# Binder design against a YgjP-like metallopeptidase domain

A phenylalanine near the N terminus marked this site on a YgjP-like metallopeptidase domain-containing protein from Bacteroidia. Both helices of the starting 68-residue minibinder leaned on its ring. Every structure and binding effect described here was computed, not measured.

Target sequence: MAKDSFLMHISGIGPVLFKANHRYKRLSIKLKPFEYVTVMFPPGYSSKKVMAFVEEKKAWITHNLKKIEHIEQRKTVFDENSTFRTHSFQLKVEKGAGSDIKMTLAKGVLNVVYPAHLPVTDLFVQNTIRKGIEEAMRLEAKIVLPKKVKDFASRYHFSYNKVFIKNLKSRWGSCSAVNNINLNLQLMRLPEHLIDYVVLHELCHTKEKNHGPGFWTLLNKVTGGKAKLLAAEMKQYRTTIY

Starting binder: MKMKEEKLKDPETGEEYTLWTFSPEGSKLSPSTIKFLKELAKLVKEEGLKVTMLGEVQKIWEEIKKNL

The two are predicted to dock like this:
């Protein structure tokens, strides 16, 4: 499929994505963290007009990029020195030949080879490493989490329908009205006792749909009286990798 | 970006592993985008501007400049 976009370096800004689409009615600029600055325009627009617009807006772009830079600086940069690990694997990052990024998951290692001609901080490299980590965690979670649900359900006499592995932004898991157990693949980043806590929490919802006294009594029973302590410990962790 | 997932075996050890290959998306540009770049190339030449294309479009850009 033919593309209506291309990436160009603009002095003072950095990489800028120029994107044409018939749905756009005017020149506009999109600024979002972890995305290229994007100049959007209708197809057939004059290149002179587009470049003049970018120059006219350059001060505004650079001012707002400083705000975005603050947000981006707090986010993890995955590189050759990273010590990132999950329940079942550790990350290894190295340079290699070619223009592709290749990742292998074997023997507890997610090995990333990125193009030697790019800095590791390149947005393509960083966004791709993050996607690869997500895919590796999805495979890991699909093996680990259903086994934990099955084992705990057998041990504590819960009944559940089906387990789904999702990537959720705001919660670690959920239990549907029909007892489907939804678990966040991001759980693979937690200490195992907290993974177990979330699984037990969702299993308790098969018997107690609300967070009333009955739910907490049941959760304490299956966590050795530690339900509130574990809930507080969970607050130290976020559902997204910063 | 284009992602490919493969389940493979190491020919020496027989161990299974997963390979993901992430490629930049193809660089075939629409006619209107090529027209845009041709106009830009003329503007750059006329005004002595310095323009740096990034990624897959670089090869197309250099070919356009060569044919001005």
């Amino acid at each position: 499929m033919a593309k209506d976009s291309f990436l160009m370096h603009i002095s003072g800004i950095g990489p800028v994505l120029f994107k044409a689409n018939h749905r756009y009615k005017r020149l506009s600029i999109k600024l979002k963290p972890f995305e290229y600055v994007t100049v959007m325009f209708p197809p057939g627009y004059s290149s002179k007009k587009v470049m003049a617009f970018v120059e006219e807006k350059k001060a505004w772009i650079t001012h707002n990029l400083k705000k975005i830079e603050h947000i981006e600086q707090r986010k993890t940069v995955f590189d050759e020195n990273s010590t990132f690990r999950t329940h079942s694997f550790q990350l290894k990052v190295e340079k290699g030949a070619g223009s592709d990024i290749k990742m292998t998951l074997a023997k507890g290692v997610l090995n990333v080879v990125y193009p030697a001609h790019l800095p590791v901080t390149d947005l393509f490299v960083q966004n791709t490493i993050r996607k690869g980590i997500e895919e590796a965690m999805r495979l890991e979670a699909k093996i680990v989490l259903p086994k934990k649900v099955k084992d705990f359900a057998s041990r504590y006499h819960f009944s559940y329908n089906k387990v789904f592995i999702k990537n959720l932004k705001s919660r670690w898991g959920s239990c549907s009205a029909v007892n489907n157990i939804n678990l966040n693949l991001q759980l693979m980043r937690l200490p195992e006792h907290l993974i177990d806590y979330v699984v037990l929490h969702e299993l308790c919802h098969t018997k107690e749909k609300n967070h009333g006294p009955g739910f907490w009594t049941l959760l304490n029973k299956v966590t050795g009286g530690k339900a509130k302590l574990l809930a507080a410990e969970m607050k130290q962790y976020r559902t997204t990798i910063y | 970006m284009k992602m490919k997932e493969e389940k493979l075996k190491d020919p020496e050890t027989g161990e299974e592993y997963t390979l993901w290959t992430f490629s930049p998306e193809g660089s075939k540009l629409s006619p209107s985008t090529i027209k845009f770049l041709k106009e830009l190339a003329k503007l750059v030449k006329e005004e002595g501007l310095k323009v740096t294309m990034l990624g897959e479009v670089q090869k197309i850009w250099e070919e356009i400049k060569k044919n001005l």

Each step made swaps in the parent, the best binder up to that point.

## The loop before the first helix

Step 1 introduced L29Y, and the complex was predicted to be more stable. The leucine had only grazed target A2, K3 and S5, whereas the tyrosine packed against K3, plausibly laying its ring along the lysine's hydrocarbon stem. Binder E56 also gained a salt bridge to that lysine, while binder T33 lost its hydrogen bond to target D4. The swap was kept.

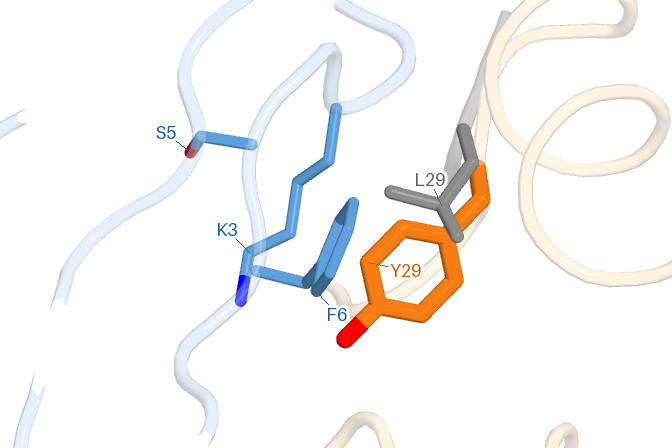
L29Y beside target K3, S5 and F6, with the old side chain gray, the new one orange and target residues blue. Only one of the repeated predictions is pictured each time, with dashes for its possible hydrogen bonds; the text counts only contacts that most of the models share.

For the binder carrying P24Y+K28V+L37M in step 2, predicted association was favored over the parent. Binder Y24 packed on target F124, where the proline had merely brushed target S99 and D100. Binder V28 kept the backbone hydrogen bond to target K3, and M37 stayed on target F6. Binder D10 gained a salt bridge to target K107, and binder E5 left the like-charged target E135. The new aromatic contact may have helped, but no swap was isolated. All three were carried forward.

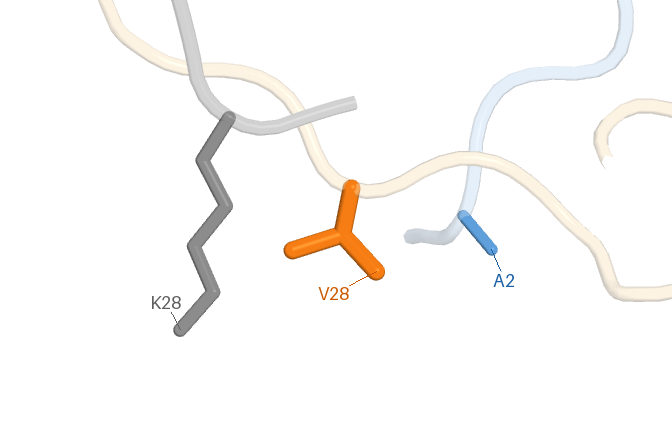
K28V near target A2, with the old binder overlaid on the new pose.

## The paired strand and its flanks

I read step 3, F22L+E39Q+L40R, as a large predicted loss for binding. No reliable pose emerged. In the parent, binder F22 paired its backbone with target M103 and packed on M103, T104, L105, L110 and E135. On the binder's first helix, E39 hydrogen-bonded to the backbone of target S47, and L40 touched target M8, S47 and M51. Shrinking the ring or forcing a charge into that greasy patch could each have been costly.

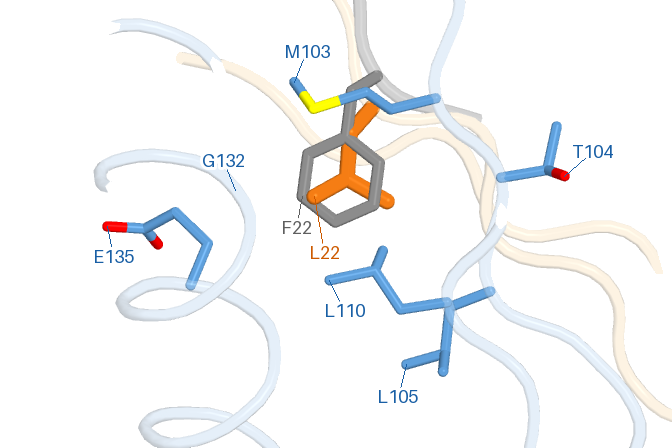
F22L among target M103, T104, L105, L110, G132 and E135.

With Y17E in step 4, the binder's predicted affinity held steady. The tyrosine had rested on target A106 and K107. The glutamate formed a salt bridge with K107, but binder D10 lost its own, so one ion pair apparently replaced another. The parent was retained.

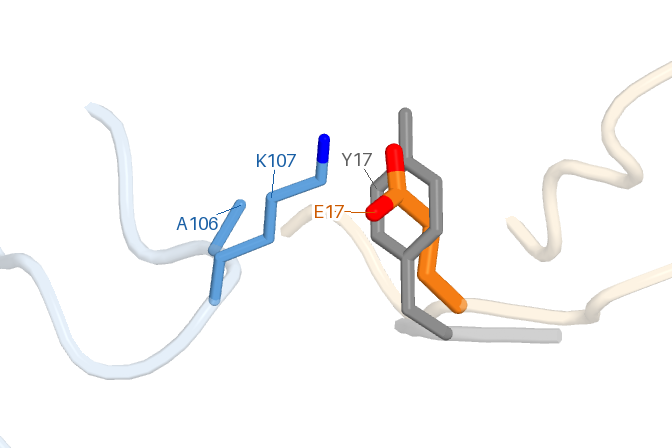
Y17E beside target A106 and K107.

In the W20Y+L54Q variant of step 5, the modelled hold on the target was essentially unchanged. Binder Y20 preserved the tryptophan's backbone pairing with target L105 and its packing on L105 and L139. Binder Q54 kept the backbone bond to target L7 and most of the leucine's packing, though not that on target M8. Preserved main-chain pairing may explain the tolerance. Neither swap was adopted.

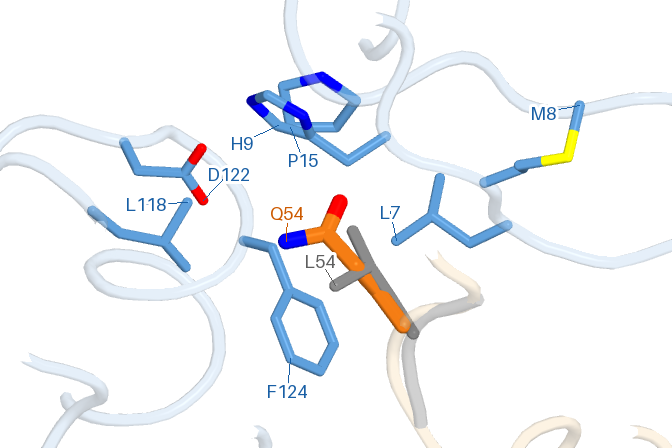
L54Q among target L7, M8, H9, P15, L118, D122 and F124.

## Around the target's N-terminal segment

Once the binder acquired Y29W in step 6, the complex was predicted to be far less stable. The larger ring left target K3 for F6. Further away, binder T18 paired with target L105, previously the partner of binder W20, and the salt bridge from binder D10 to target K107 disappeared. The indole seemed to fit poorly enough to disturb the wider interface.

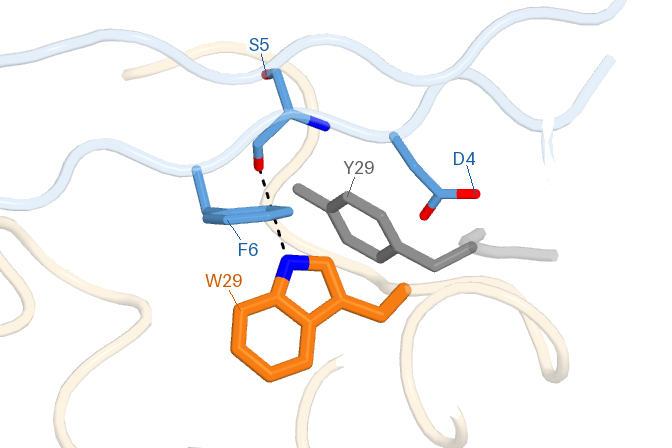
Y29W near target D4, S5 and F6, with the old binder overlaid on the new pose.

For Y17E+S30G+E47P in step 7, computed association was strongly disfavored, and no dependable pose was found. Binder S30 had hydrogen-bonded to the target K3 backbone and to D4, while binder E47 had scarcely reached target K48. Because Y17E alone had been neutral, suspicion fell on the glycine, which removes a hydroxyl and loosens the loop, or the proline, which could disrupt the first helix.

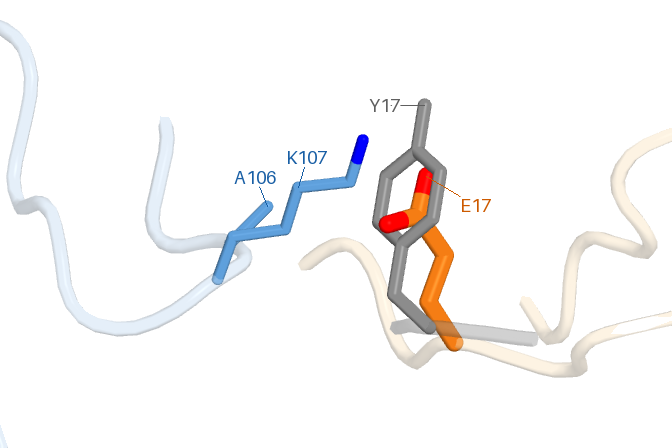
Y17E with target A106 and K107.

As I see it, S32D+M53P in step 8 was a predicted gain for binding. Binder D32 packed on target P43, which the serine had hardly touched. Binder P53, in the third strand, kept the methionine's contact with target M8 but gave up F6. Binder L40 shifted from target M8 to F6, and binder F36 reached target F18. Proline may have stiffened the strand and let the helix settle, though neither swap was tested alone. This variant became the parent.

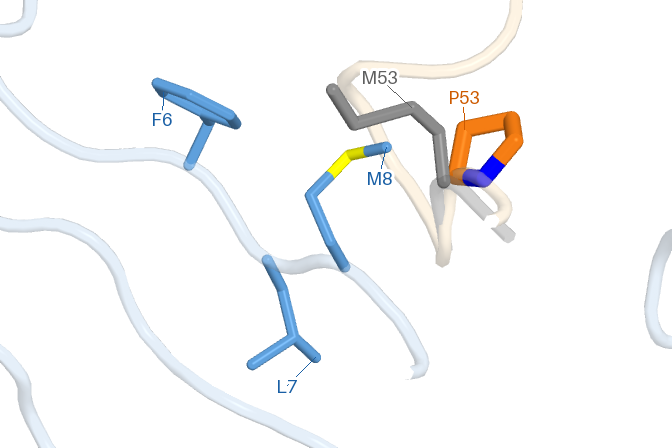
M53P beside target F6, L7 and M8.

With F36W+E56V in step 9, predicted affinity fell sharply. Binder W36 kept the phenylalanine's contacts with target F6, F18, F41, S46, S47 and V50, and added a hydrogen bond to the target Y45 backbone. Binder V56, however, lost the salt bridge to target K3 and found no steady partner. Either the missing charge or a crowded pocket could have been responsible.

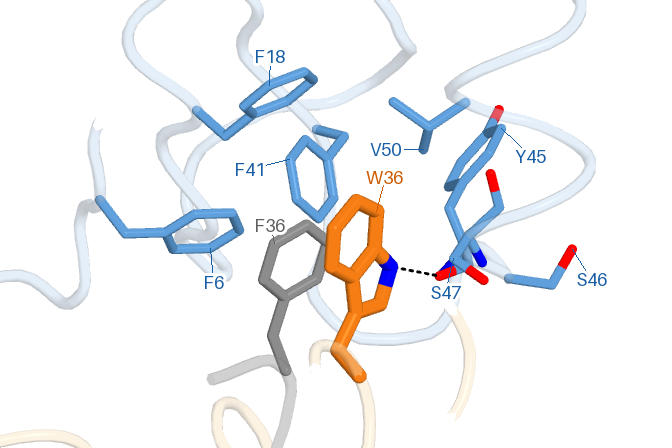
F36W among target F6, F18, F41, Y45, S46, S47 and V50.

In step 10's Y29L+T52S variant, the predicted hold was weaker. Binder L29 again only skimmed target A2, K3 and S5, while binder S52 kept the backbone bond to target H9. Losing the tyrosine was the likelier cause, given step 1, although serine also favors strands less than threonine does.

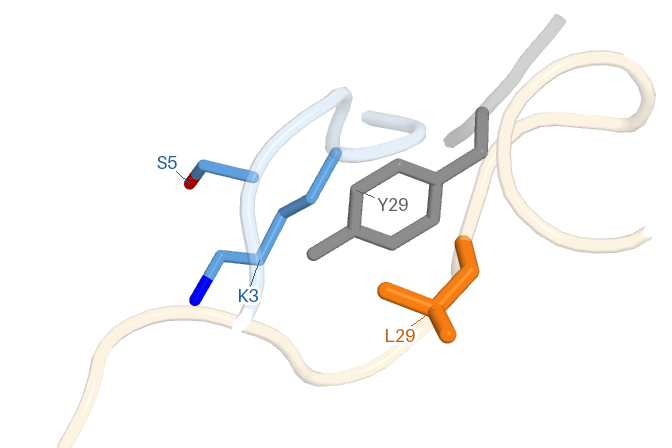
Y29L near target K3 and S5, with the old binder overlaid on the new pose.

When the binder took on S30H+T52Y in step 11, the complex was predicted to be much less stable, with no trustworthy pose. Both positions had made backbone bonds, binder S30 to target K3 and binder T52 to target H9, and the serine had also bonded to target D4. Bulky rings may have obstructed these close approaches, but their effects could not be separated.

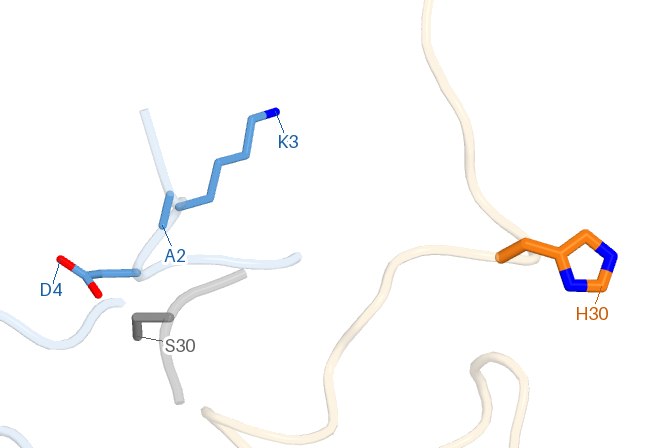
S30H near target A2, K3 and D4, with the variant overlaid on the earlier design's pose.

## The helix face and neighboring loops

For the binder carrying E39Q+V51L in step 12, modelled association was disfavored relative to the parent. Binder Q39 still bonded to the backbone of target S47, and binder L51 added target M51 to the valine's contacts with target M8 and I10. These local contacts did not explain the decline.

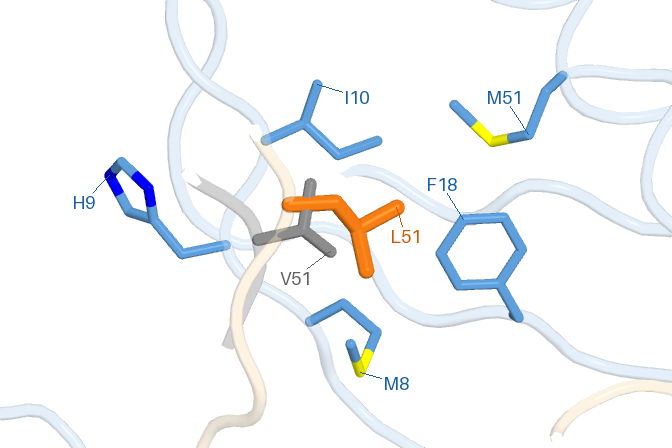
V51L among target M8, H9, I10, F18 and M51, with the old binder overlaid on the new pose.

I took step 13, E39Q+L40I+V57I, as a large predicted loss. Binder Q39 engaged target S47 more extensively, and binder I57 stayed on target F6. Binder I40 traded F6 for target M8 and S47, and lost the leucine's backbone hydrogen bond to S47. Branching close to the backbone may have suited this helix position poorly, but the other swaps could have contributed.

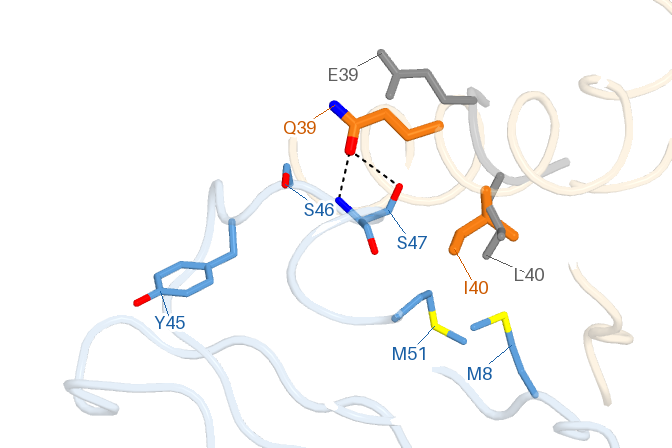
L40I+E39Q beside target M8, Y45, S46, S47 and M51, with the old binder overlaid on the new pose.

With Y17S+Y29L in step 14, the binder's expected affinity fell. Binder S17 touched target A106 but no longer K107. Binder L29 did pack on target K3 this time, suggesting that contact alone might not replace the ring, although the serine confounded the comparison.

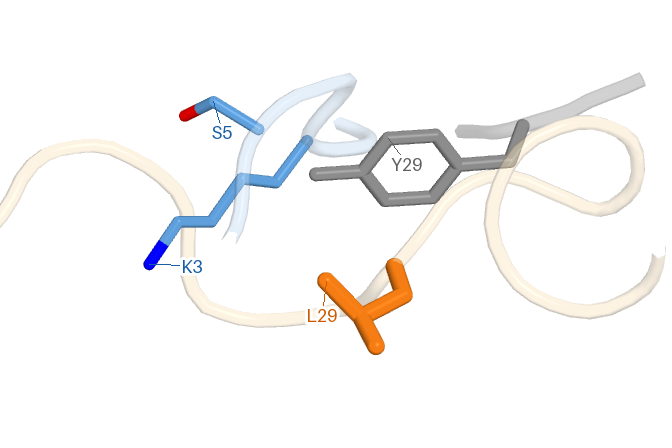
Y29L beside target K3 and S5, with the old binder overlaid on the new pose.

In the G55F variant of step 15, the computed hold was weaker. The glycine had just brushed target F124, while the phenylalanine packed on target L7, L118 and F124. The added packing did not pay, perhaps because this loop needed glycine's backbone freedom. Binder D10 also lost its bridge to target K107, and binder E5 approached target E135. Those distant changes had accompanied steps 6, 9, 10 and 12 to 14 too, so they were not specific to this swap.

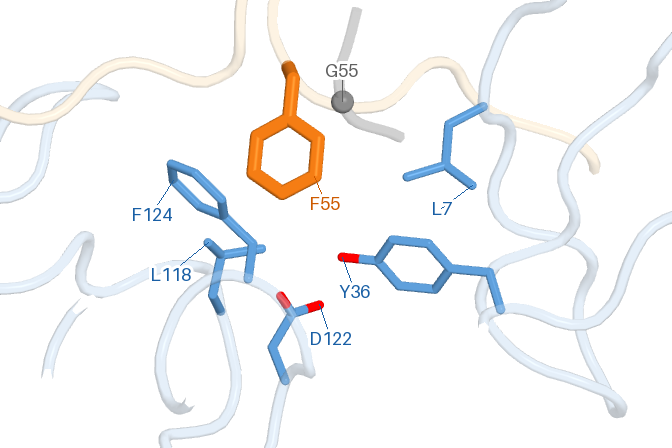
G55F among target L7, Y36, L118, D122 and F124, with the old binder overlaid on the new pose.

## The interface as a whole

The best design came from step 8 and carried P24Y+K28V+L29Y+S32D+L37M+M53P. It was predicted to bind far better than the start, with a confidently modelled interface.

Final binder: MKMKEEKLKDPETGEEYTLWTFSYEGSVYSPDTIKFMKELAKLVKEEGLKVTPLGEVQKIWEEIKKNL

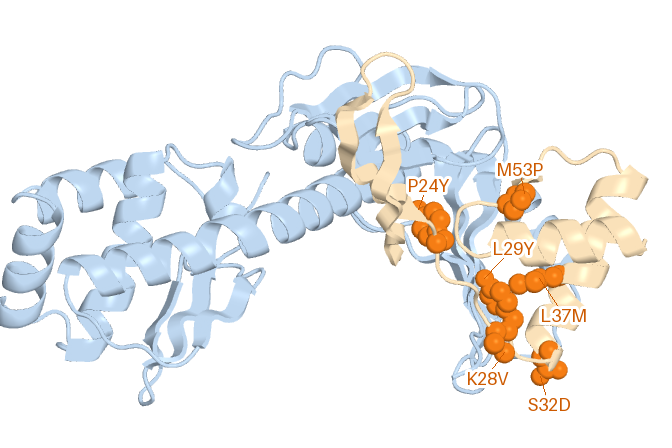
The final complex, with the target pale blue, the binder pale orange and side chains that differ from the start as orange spheres.

The predictions favored hydrophobic cover for target F6, M8 and M51, supplied by binder F36, M37, L40, V51, P53 and V57. They retained backbone pairing from binder positions 20 and 22 to target L105 and M103, with aromatic side chains at both, and from positions 52 and 54 to target H9 and L7. Tyrosine at binder 29 was the best-supported single choice. The favored design also placed Y24 on target F124, a small polar S30 by target D4, and acidic D10 and E56 opposite target K107 and K3.

The models argued against tryptophan at binder 29 and phenylalanine at 55. With less certainty, since the swaps came in groups, they discouraged replacing binder F22, S30 or L40, or pairing a larger ring at 36 with loss of the charge at 56. Extra contacts alone did not reliably improve predicted binding.